The target is a hemerythrin-like domain-containing protein from a Gammaproteobacteria bacterium: MFFGLFKKKKKNVSSIADASYAVGDTGIRYHPDLIDGMKADHVNLLNIYTDIQVASEAKNFKKVAIYLNEFRIGLEDHLLKENVNLYIYLSHLLKGDAMNSELIAKFRKEMDGIASIALKFLAKYESIGDDPNLREGFADEFATIGKVLGNRIKREEETLYTLYVPPH

The starting design is an 87-residue minibinder: MSEEEKEQAKKNFPIGMEFMPDVVDILGMLPHVTARSVVKQIRMSGVNLDGAKKAIRVFIKILSRMKSKKSQRVARLLKKVLKILEQ

Folding the sequences together gives this model.
């Protein structure tokens, strides 16, 4: 009977990998899938951005409002994950590296500023489906937000995310 | 919170919780994040949960004394987070 043998092999392999990724005595762990998950978040946000753009061009502002809410939820959850998991790990990994620690602190502060701008935009247009007065200015502000977030995503993937490595 | 206030708060936390002022600061910017999302990320991080609960209690006390709507909202969020972690 082959089913029981297959389960034993699978179980043993996955248990060993998790124990080797802790940072010092903190319990804070390297997660091999974190960066791929962060990049998947970026892809999802860009897909929703496209959905908003298409709905806006079709003047379907009920769909615009729905997609703006999805974007806000995705952005807020992404920012939470980034701050609680990525930055906490990097602060412990880079302990004693004053140059990279300062670089990360400055990058984080810059990111908070951009996040604030994006979140204010999402709040301003929250009711665009029900308020026609919001519709005239939307496309121009939306394009500006897209540029700012797109550039930020590129900088994260090309610089910040490359710092996320195992403790060794 | 100002950088000076963050540095002063860090001096009063259990070892390994020095990041908590920064986490509280970002929560002030994320008005729609749920307590369950925060608990999920705390558990994923691997931080010591007893230390996290202590730090959360400290920030609930601090934020509840502040007058802003943002501080009061984050205090309410942290109360919900603490309740879930204590289950």
């Amino acid at each position: 009977m082959f089913f029981g043998l297959f389960k034993k092999k699978k179980k043993n392999v996955s248990s060993i990998a998790d124990a080797s990724y802790a940072v010092g005595d903190t319990g804070i762990r390297y997660h091999p899938d974190l960066i791929d998950g962060m990049k998947a978040d970026h892809v999802n946000l860009l897909n929703i951005y496209t959905d908003i753009q298409v709905a806006s061009e079709a003047k379907n502002f009920k769909k615009v409002a729905i997609y703006l809410n999805e974007f806000r939820i995705g952005l807020e959850d992404h920012l939470l994950k980034e701050n609680v998991n990525l930055y906490i790990y990097l602060s412990h990994l880079l302990k004693g590296d004053a140059m990279n620690s300062e670089l990360i602190a400055k990058f984080r502060k810059e990111m908070d500023g951009i996040a604030s701008i994006a979140l204010k935009f999402l709040a301003k247009y929250e009711s665009i489906g029900d308020d026609p007065n919001l519709r005239e200015g939307f496309a121009d502000e939306f394009a500006t937000i897209g540029k700012v977030l797109g550039n930020r995503i590129k900088r994260e993937e090309e610089t910040l995310y490359t710092l996320y490595v195992p403790p060794h | 919170m100002s950088e000076e206030e963050k540095e002063q708060a860090k001096k009063n936390f259990p070892i390994g919780m020095e990041f908590m002022p920064d986490v509280v600061d970002i929560l002030g910017m994320l008005p729609h994040v749920t307590a369950r999302s925060v608990v999920k990320q705390i558990r994923m991080s691997g931080v010591n949960l007893d230390g996290a609960k202590k730090a959360i209690r400290v920030f609930i006390k601090i934020l509840s004394r502040m007058k802003s709507k943002k501080s009061q909202r984050v205090a309410r969020l942290l109360k919900k987070v603490l309740k879930i972690l204590e289950q």

The site is mostly helical. Its nonpolar residues, including target L79, L80, V84 and I88, lie among charged ones such as E76, D77, R108 and D112, with a loop from D25 to H31 alongside. The binder meets it with helix 1, helix 2 and the loops that follow them.

All structures and binding changes here are computed, and none has been confirmed by measurement. Each round modifies the baseline, the best design so far.

## Round 1: N12D, M29K, F59Y, I62E

Together, N12D, M29K, F59Y and I62E increase the binder's predicted affinity. Only position 29 touches the target. Methionine rested on target A115 and S116, while lysine grazes D112 and L119, bringing positive charge toward an acid. Binder S37 gains a hydrogen bond to target D77, and binder D22 loses its packing against target R108. No swap can be credited alone, and all four enter the baseline.

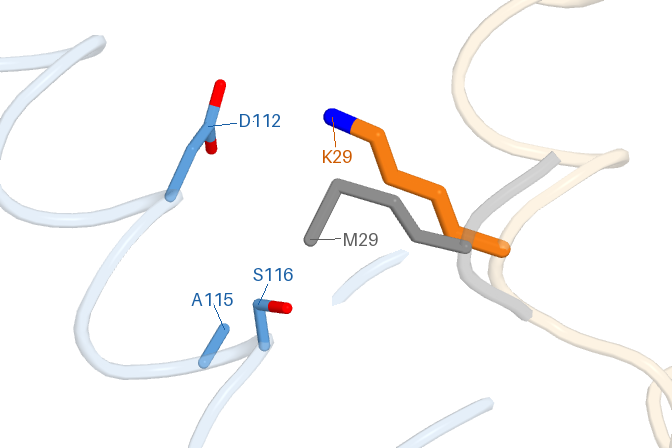
M29K near target D112, A115 and S116, with the old side chain gray, the new one orange and target residues blue. These views use one predicted model apiece and draw its polar contacts as dashes; the text goes by what most predictions agree on, which may be fewer bonds.

## Round 2: I15T, M66K

Computationally, the binder carrying I15T and M66K binds more favorably than the baseline. Threonine lies against target T26 as isoleucine did, and position 66 stays off the interface. A new salt bridge between binder E18 and target K95 may account for the gain, though which swap brings it about is unclear. Both are kept.

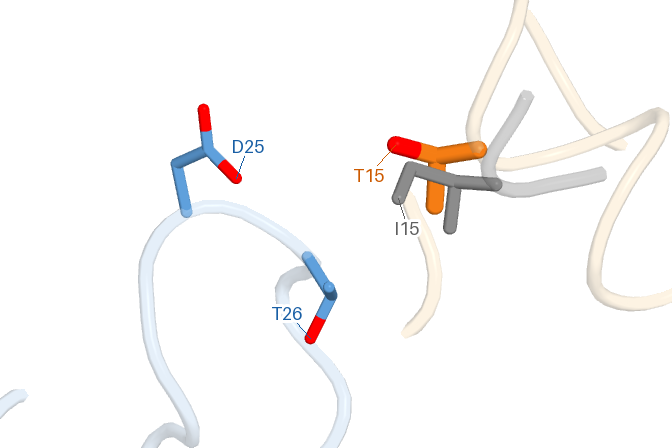
I15T beside target D25 and T26.

## Round 3: S45N

The S45N variant's affinity is estimated to be far lower than the baseline's. Binder S45 makes backbone hydrogen bonds with target R29 and N85, whereas the variant cannot be placed reliably on the target. Such close approach probably demands serine's particular size and shape, so serine stays.

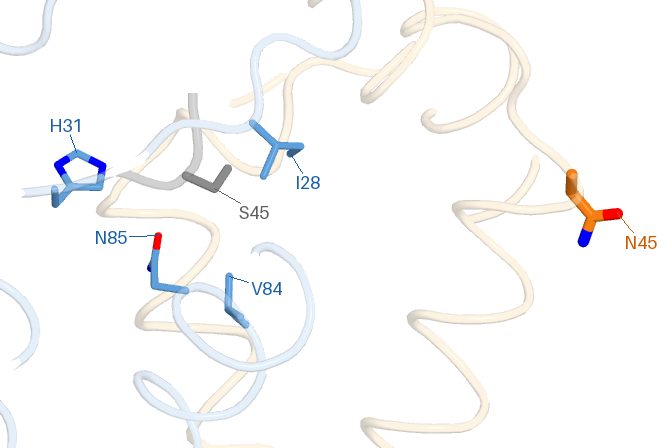
S45N laid onto the earlier design's pose, near target I28, H31, V84 and N85.

## Round 4: K70R

Carrying K70R, the binder is essentially unchanged in predicted binding. The swap preserves a positive charge in helix 4, where neither side chain keeps contact with the target. The baseline retains lysine.

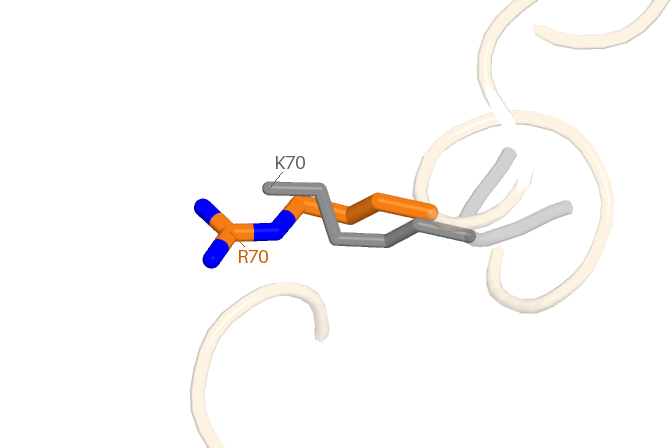
K70R, with no target residue close enough to draw.

## Round 5: L30P, V33L

With L30P and V33L, modelled binding greatly underperforms the baseline. In the binder's loop, L30 normally nestles against target E76, L79 and L80, while V33 touches L80 and bonds to E76 through its backbone. The variant's placement is uncertain. Proline may distort the loop, or the larger leucine may crowd it, and both swaps are dropped.

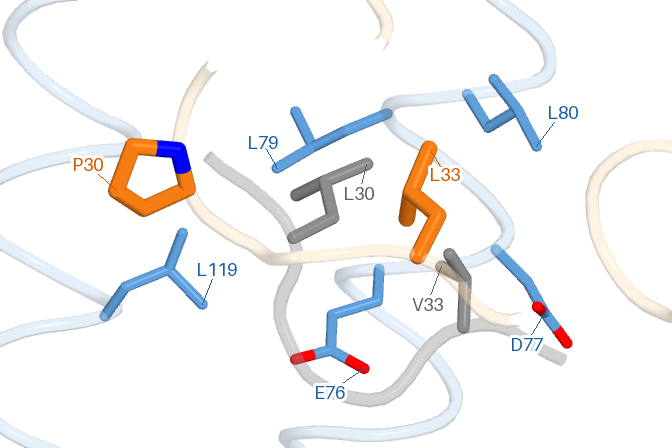
L30P and V33L near target E76, D77, L79, L80 and L119.

## Round 6: I26R

Predicted binding after I26R is worse than the baseline's. Isoleucine sits against target N83. Arginine keeps that contact, hydrogen-bonds to N83 and forms a salt bridge with target D112, but also approaches the positive R108. The bridge from binder E18 to target K95 disappears, and packing along helix 1 shifts. The new bonds apparently cannot repay these costs, so isoleucine remains.

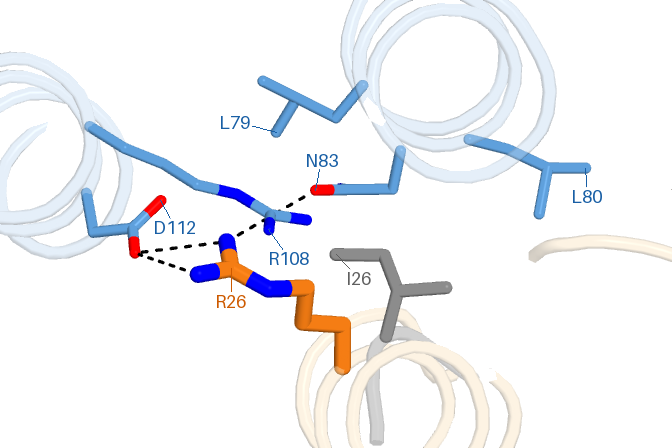
I26R among target L79, L80, N83, R108 and D112.

## Round 7: I26L, I42R, M44R, S45G

Combining I26L, I42R, M44R and S45G sharply decreases predicted affinity, and no dependable binding arrangement emerges. Besides altering the contact with target N83, the set puts arginine where binder I42 brushed target V84 and where binder M44 lay against target H31 and N85. Glycine may also loosen the end of helix 2. The effects cannot be separated, and none of the swaps is kept.

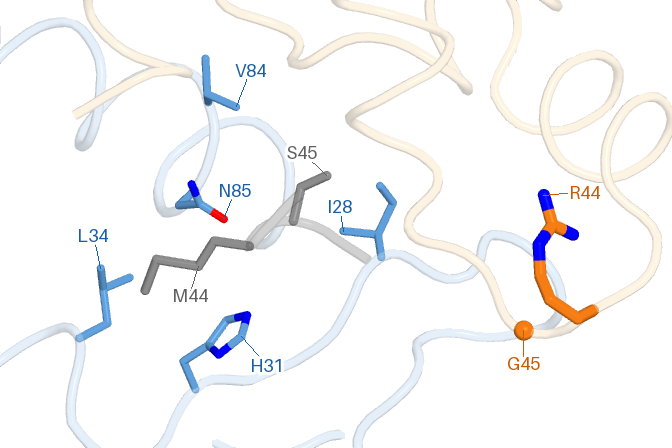
S45G and M44R laid onto the earlier design's pose, near target I28, H31, L34, V84 and N85.

## Round 8: L30H, R43E

The binder with L30H and R43E is computed to bind far less favorably than the baseline. Histidine touches target E76 and L119 but gives up leucine's hold on L79 and L80. Binder V33 loses its backbone bond to target E76 and its contact with L80, and binder E18 loses its salt bridge. Position 43 makes no lasting contact, so a polar ring on a nonpolar patch is the likelier cause. Both swaps are discarded.

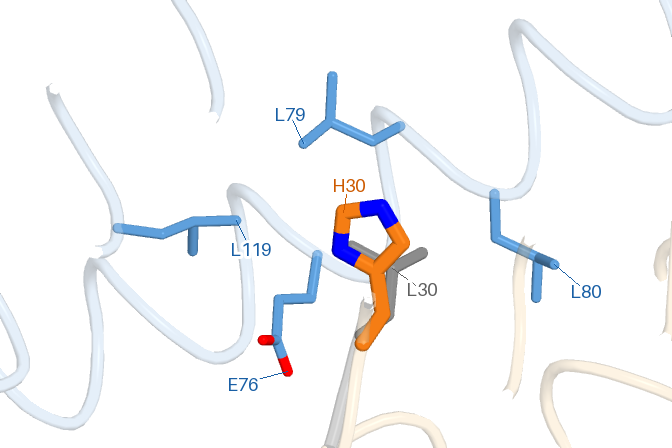
L30H near target E76, L79, L80 and L119.

## Round 9: E18L

Estimated affinity for the E18L variant falls far below the baseline's. Glutamate pairs with target K95, whereas the uncharged leucine only skims target H92. Binder F19 also slips off target V84. The salt bridge seems to help hold helix 1 in place, and glutamate stays.

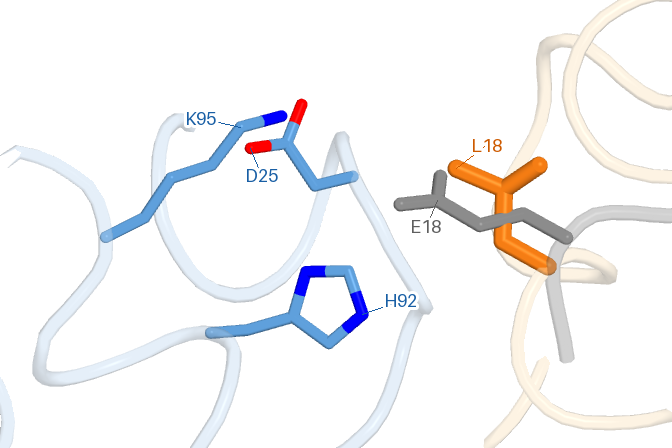
E18L near target D25, H92 and K95.

## Round 10: K29L

K29L leaves the binder impaired in predicted binding. Both side chains only lightly touch target D112 and L119, but leucine offers the aspartate no opposite charge, which plausibly explains the loss. Helix 1 also resettles, with binder F19 leaving target I28 and V84 and picking up S91. Lysine is retained.

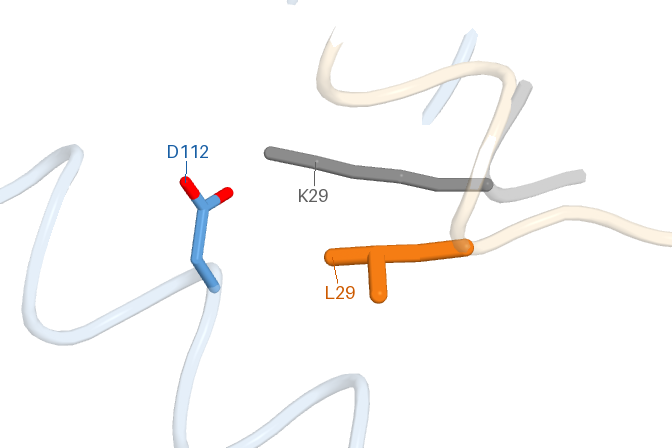
K29L beside target D112.

## Round 11: T15A, I26E, H32A, M44A

With T15A, I26E, H32A and M44A, computed binding trails the baseline by a wide margin. Binder A15 still touches target T26, but E26 brings negative charge near target D112. The alanines at 32 and 44 keep their backbone bonds while shedding side-chain contacts: histidine's hydrogen bonds to target R72 and E76, and methionine's packing against target H31 and N85. Repulsion and lost contact may both contribute, and the set is dropped.

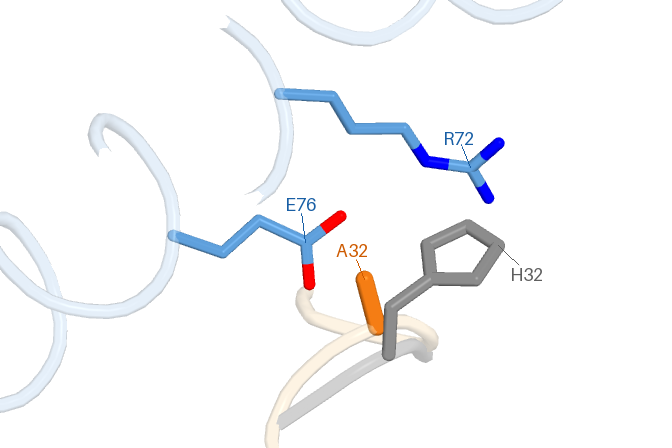
H32A beside target R72 and E76.

## Round 12: F19Q, V33D, M44R, S45T

Binding after F19Q, V33D, M44R and S45T is expected to be far worse than the baseline's, and the model finds no trustworthy placement. Glutamine replaces a ring that spanned target I28, V84 and I88. Aspartate puts an acid where valine touched target E76 and L80, and threonine adds a branch at the close-fitting position 45. Any of these, or the arginine, could be responsible. The baseline stands.

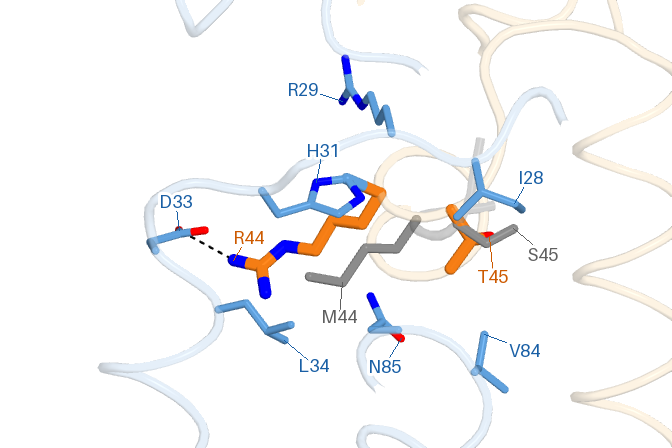
S45T and M44R near target I28, R29, H31, D33, L34, V84 and N85.

## Round 13: Q41K

Q41K does not appreciably alter predicted affinity. Like glutamine, lysine lies along target L80, K81 and V84 and bonds to N85 through its backbone. It gains a salt bridge with target D77, but glutamine's side-chain bond to N85 goes, as does binder S45's bond to N85. The exchanges appear to cancel, so glutamine remains.

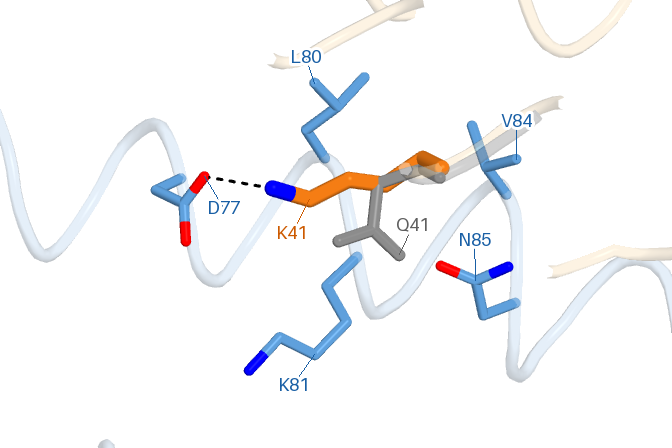
Q41K among target D77, L80, K81, V84 and N85.

## Round 14: F19L, P31V, H32Y, V38I

In the model, the binder carrying F19L, P31V, H32Y and V38I binds less favorably than the baseline. Binder L19 touches target I88 and S91 but misses I28 and V84. Tyrosine trades histidine's side-chain bonds to target R72 and E76 for one to N69. Binder V31 adds a backbone bond to target E76, and binder I38 still meets target L80. The losses at 19 and 32 are plausible causes, and no swap is adopted.

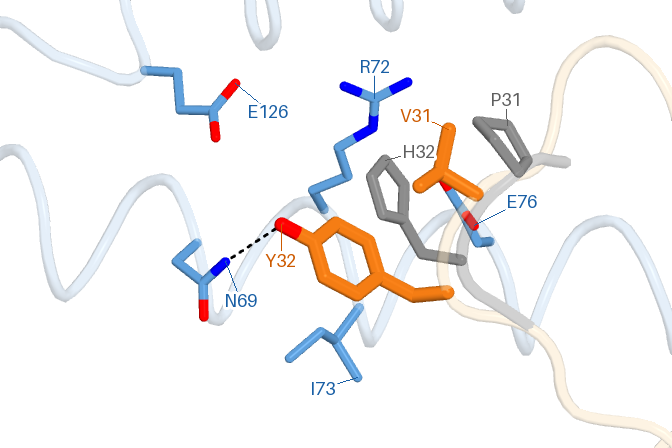
H32Y and P31V near target N69, R72, I73, E76 and E126.

## Round 15: I26N, H32Y

The variant with I26N and H32Y has a lower estimated affinity than the baseline. Asparagine adds a hydrogen bond to target N83, but binder D22 leaves target I88. Tyrosine again forfeits the side-chain bonds to target R72 and E76, this time reaching E126. Histidine may simply fit that charged pair better, though its effect is not isolated. Both swaps are set aside.

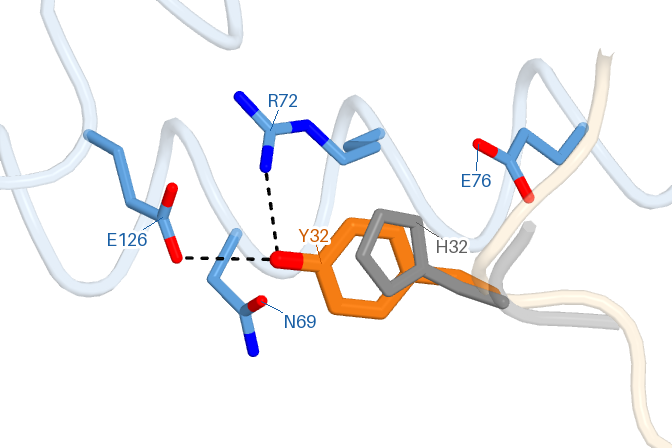
H32Y near target N69, R72, E76 and E126.

## Round 16: P14A

Carrying P14A, the binder is improved in predicted binding. Neither residue holds a contact with the target, but binder K11 gains a salt bridge with target D25. Proline lacks the backbone NH that a helix needs for regular hydrogen bonding, so alanine may let helix 1 settle and present K11. The swap is kept.

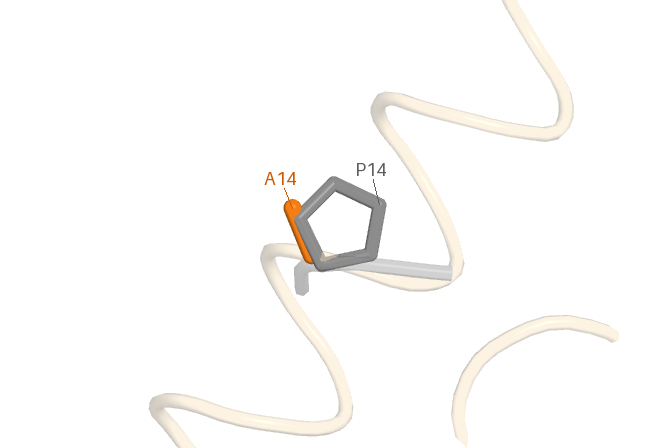
P14A, with no target residue near enough to draw.

## What the target wants

The best design carries N12D, P14A, I15T, M29K, F59Y, I62E and M66K, and is predicted to bind far better than the start: MSEEEKEQAKKDFATGMEFMPDVVDILGKLPHVTARSVVKQIRMSGVNLDGAKKAIRVYIKELSRKKSKKSQRVARLLKKVLKILEQ

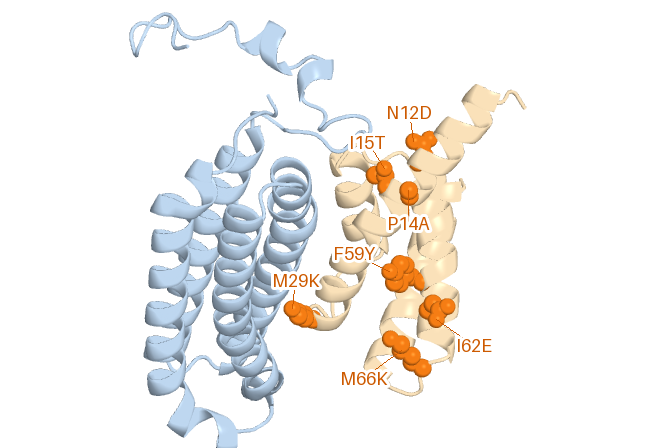
The final complex, with the target pale blue, the binder pale orange and side chains that differ from the start as orange spheres.

The predictions favor a nonpolar center. Binder F19 covers target I28, V84 and I88, binder I26 meets target N83, and binder L30, V33 and V38 gather around target L80. Around this, they favor complementary charges: in the final model, binder K11, E18, D22 and K29 pair with target D25, K95, R108 and D112, respectively.

They also favor histidine at binder position 32 for target R72 and E76, and methionine at 44 and serine at 45 beside target R29, H31 and N85. Position 41 accepts glutamine or lysine, and 14 does better with alanine than proline. Support for F19, L30, H32, V33, V38 and M44 comes only from contacts and combined swaps.

The predictions argue against removing the charge at binder position 18 or 29, enlarging 45, and putting polar or charged side chains at 26 or 30, even where a new hydrogen bond is on offer.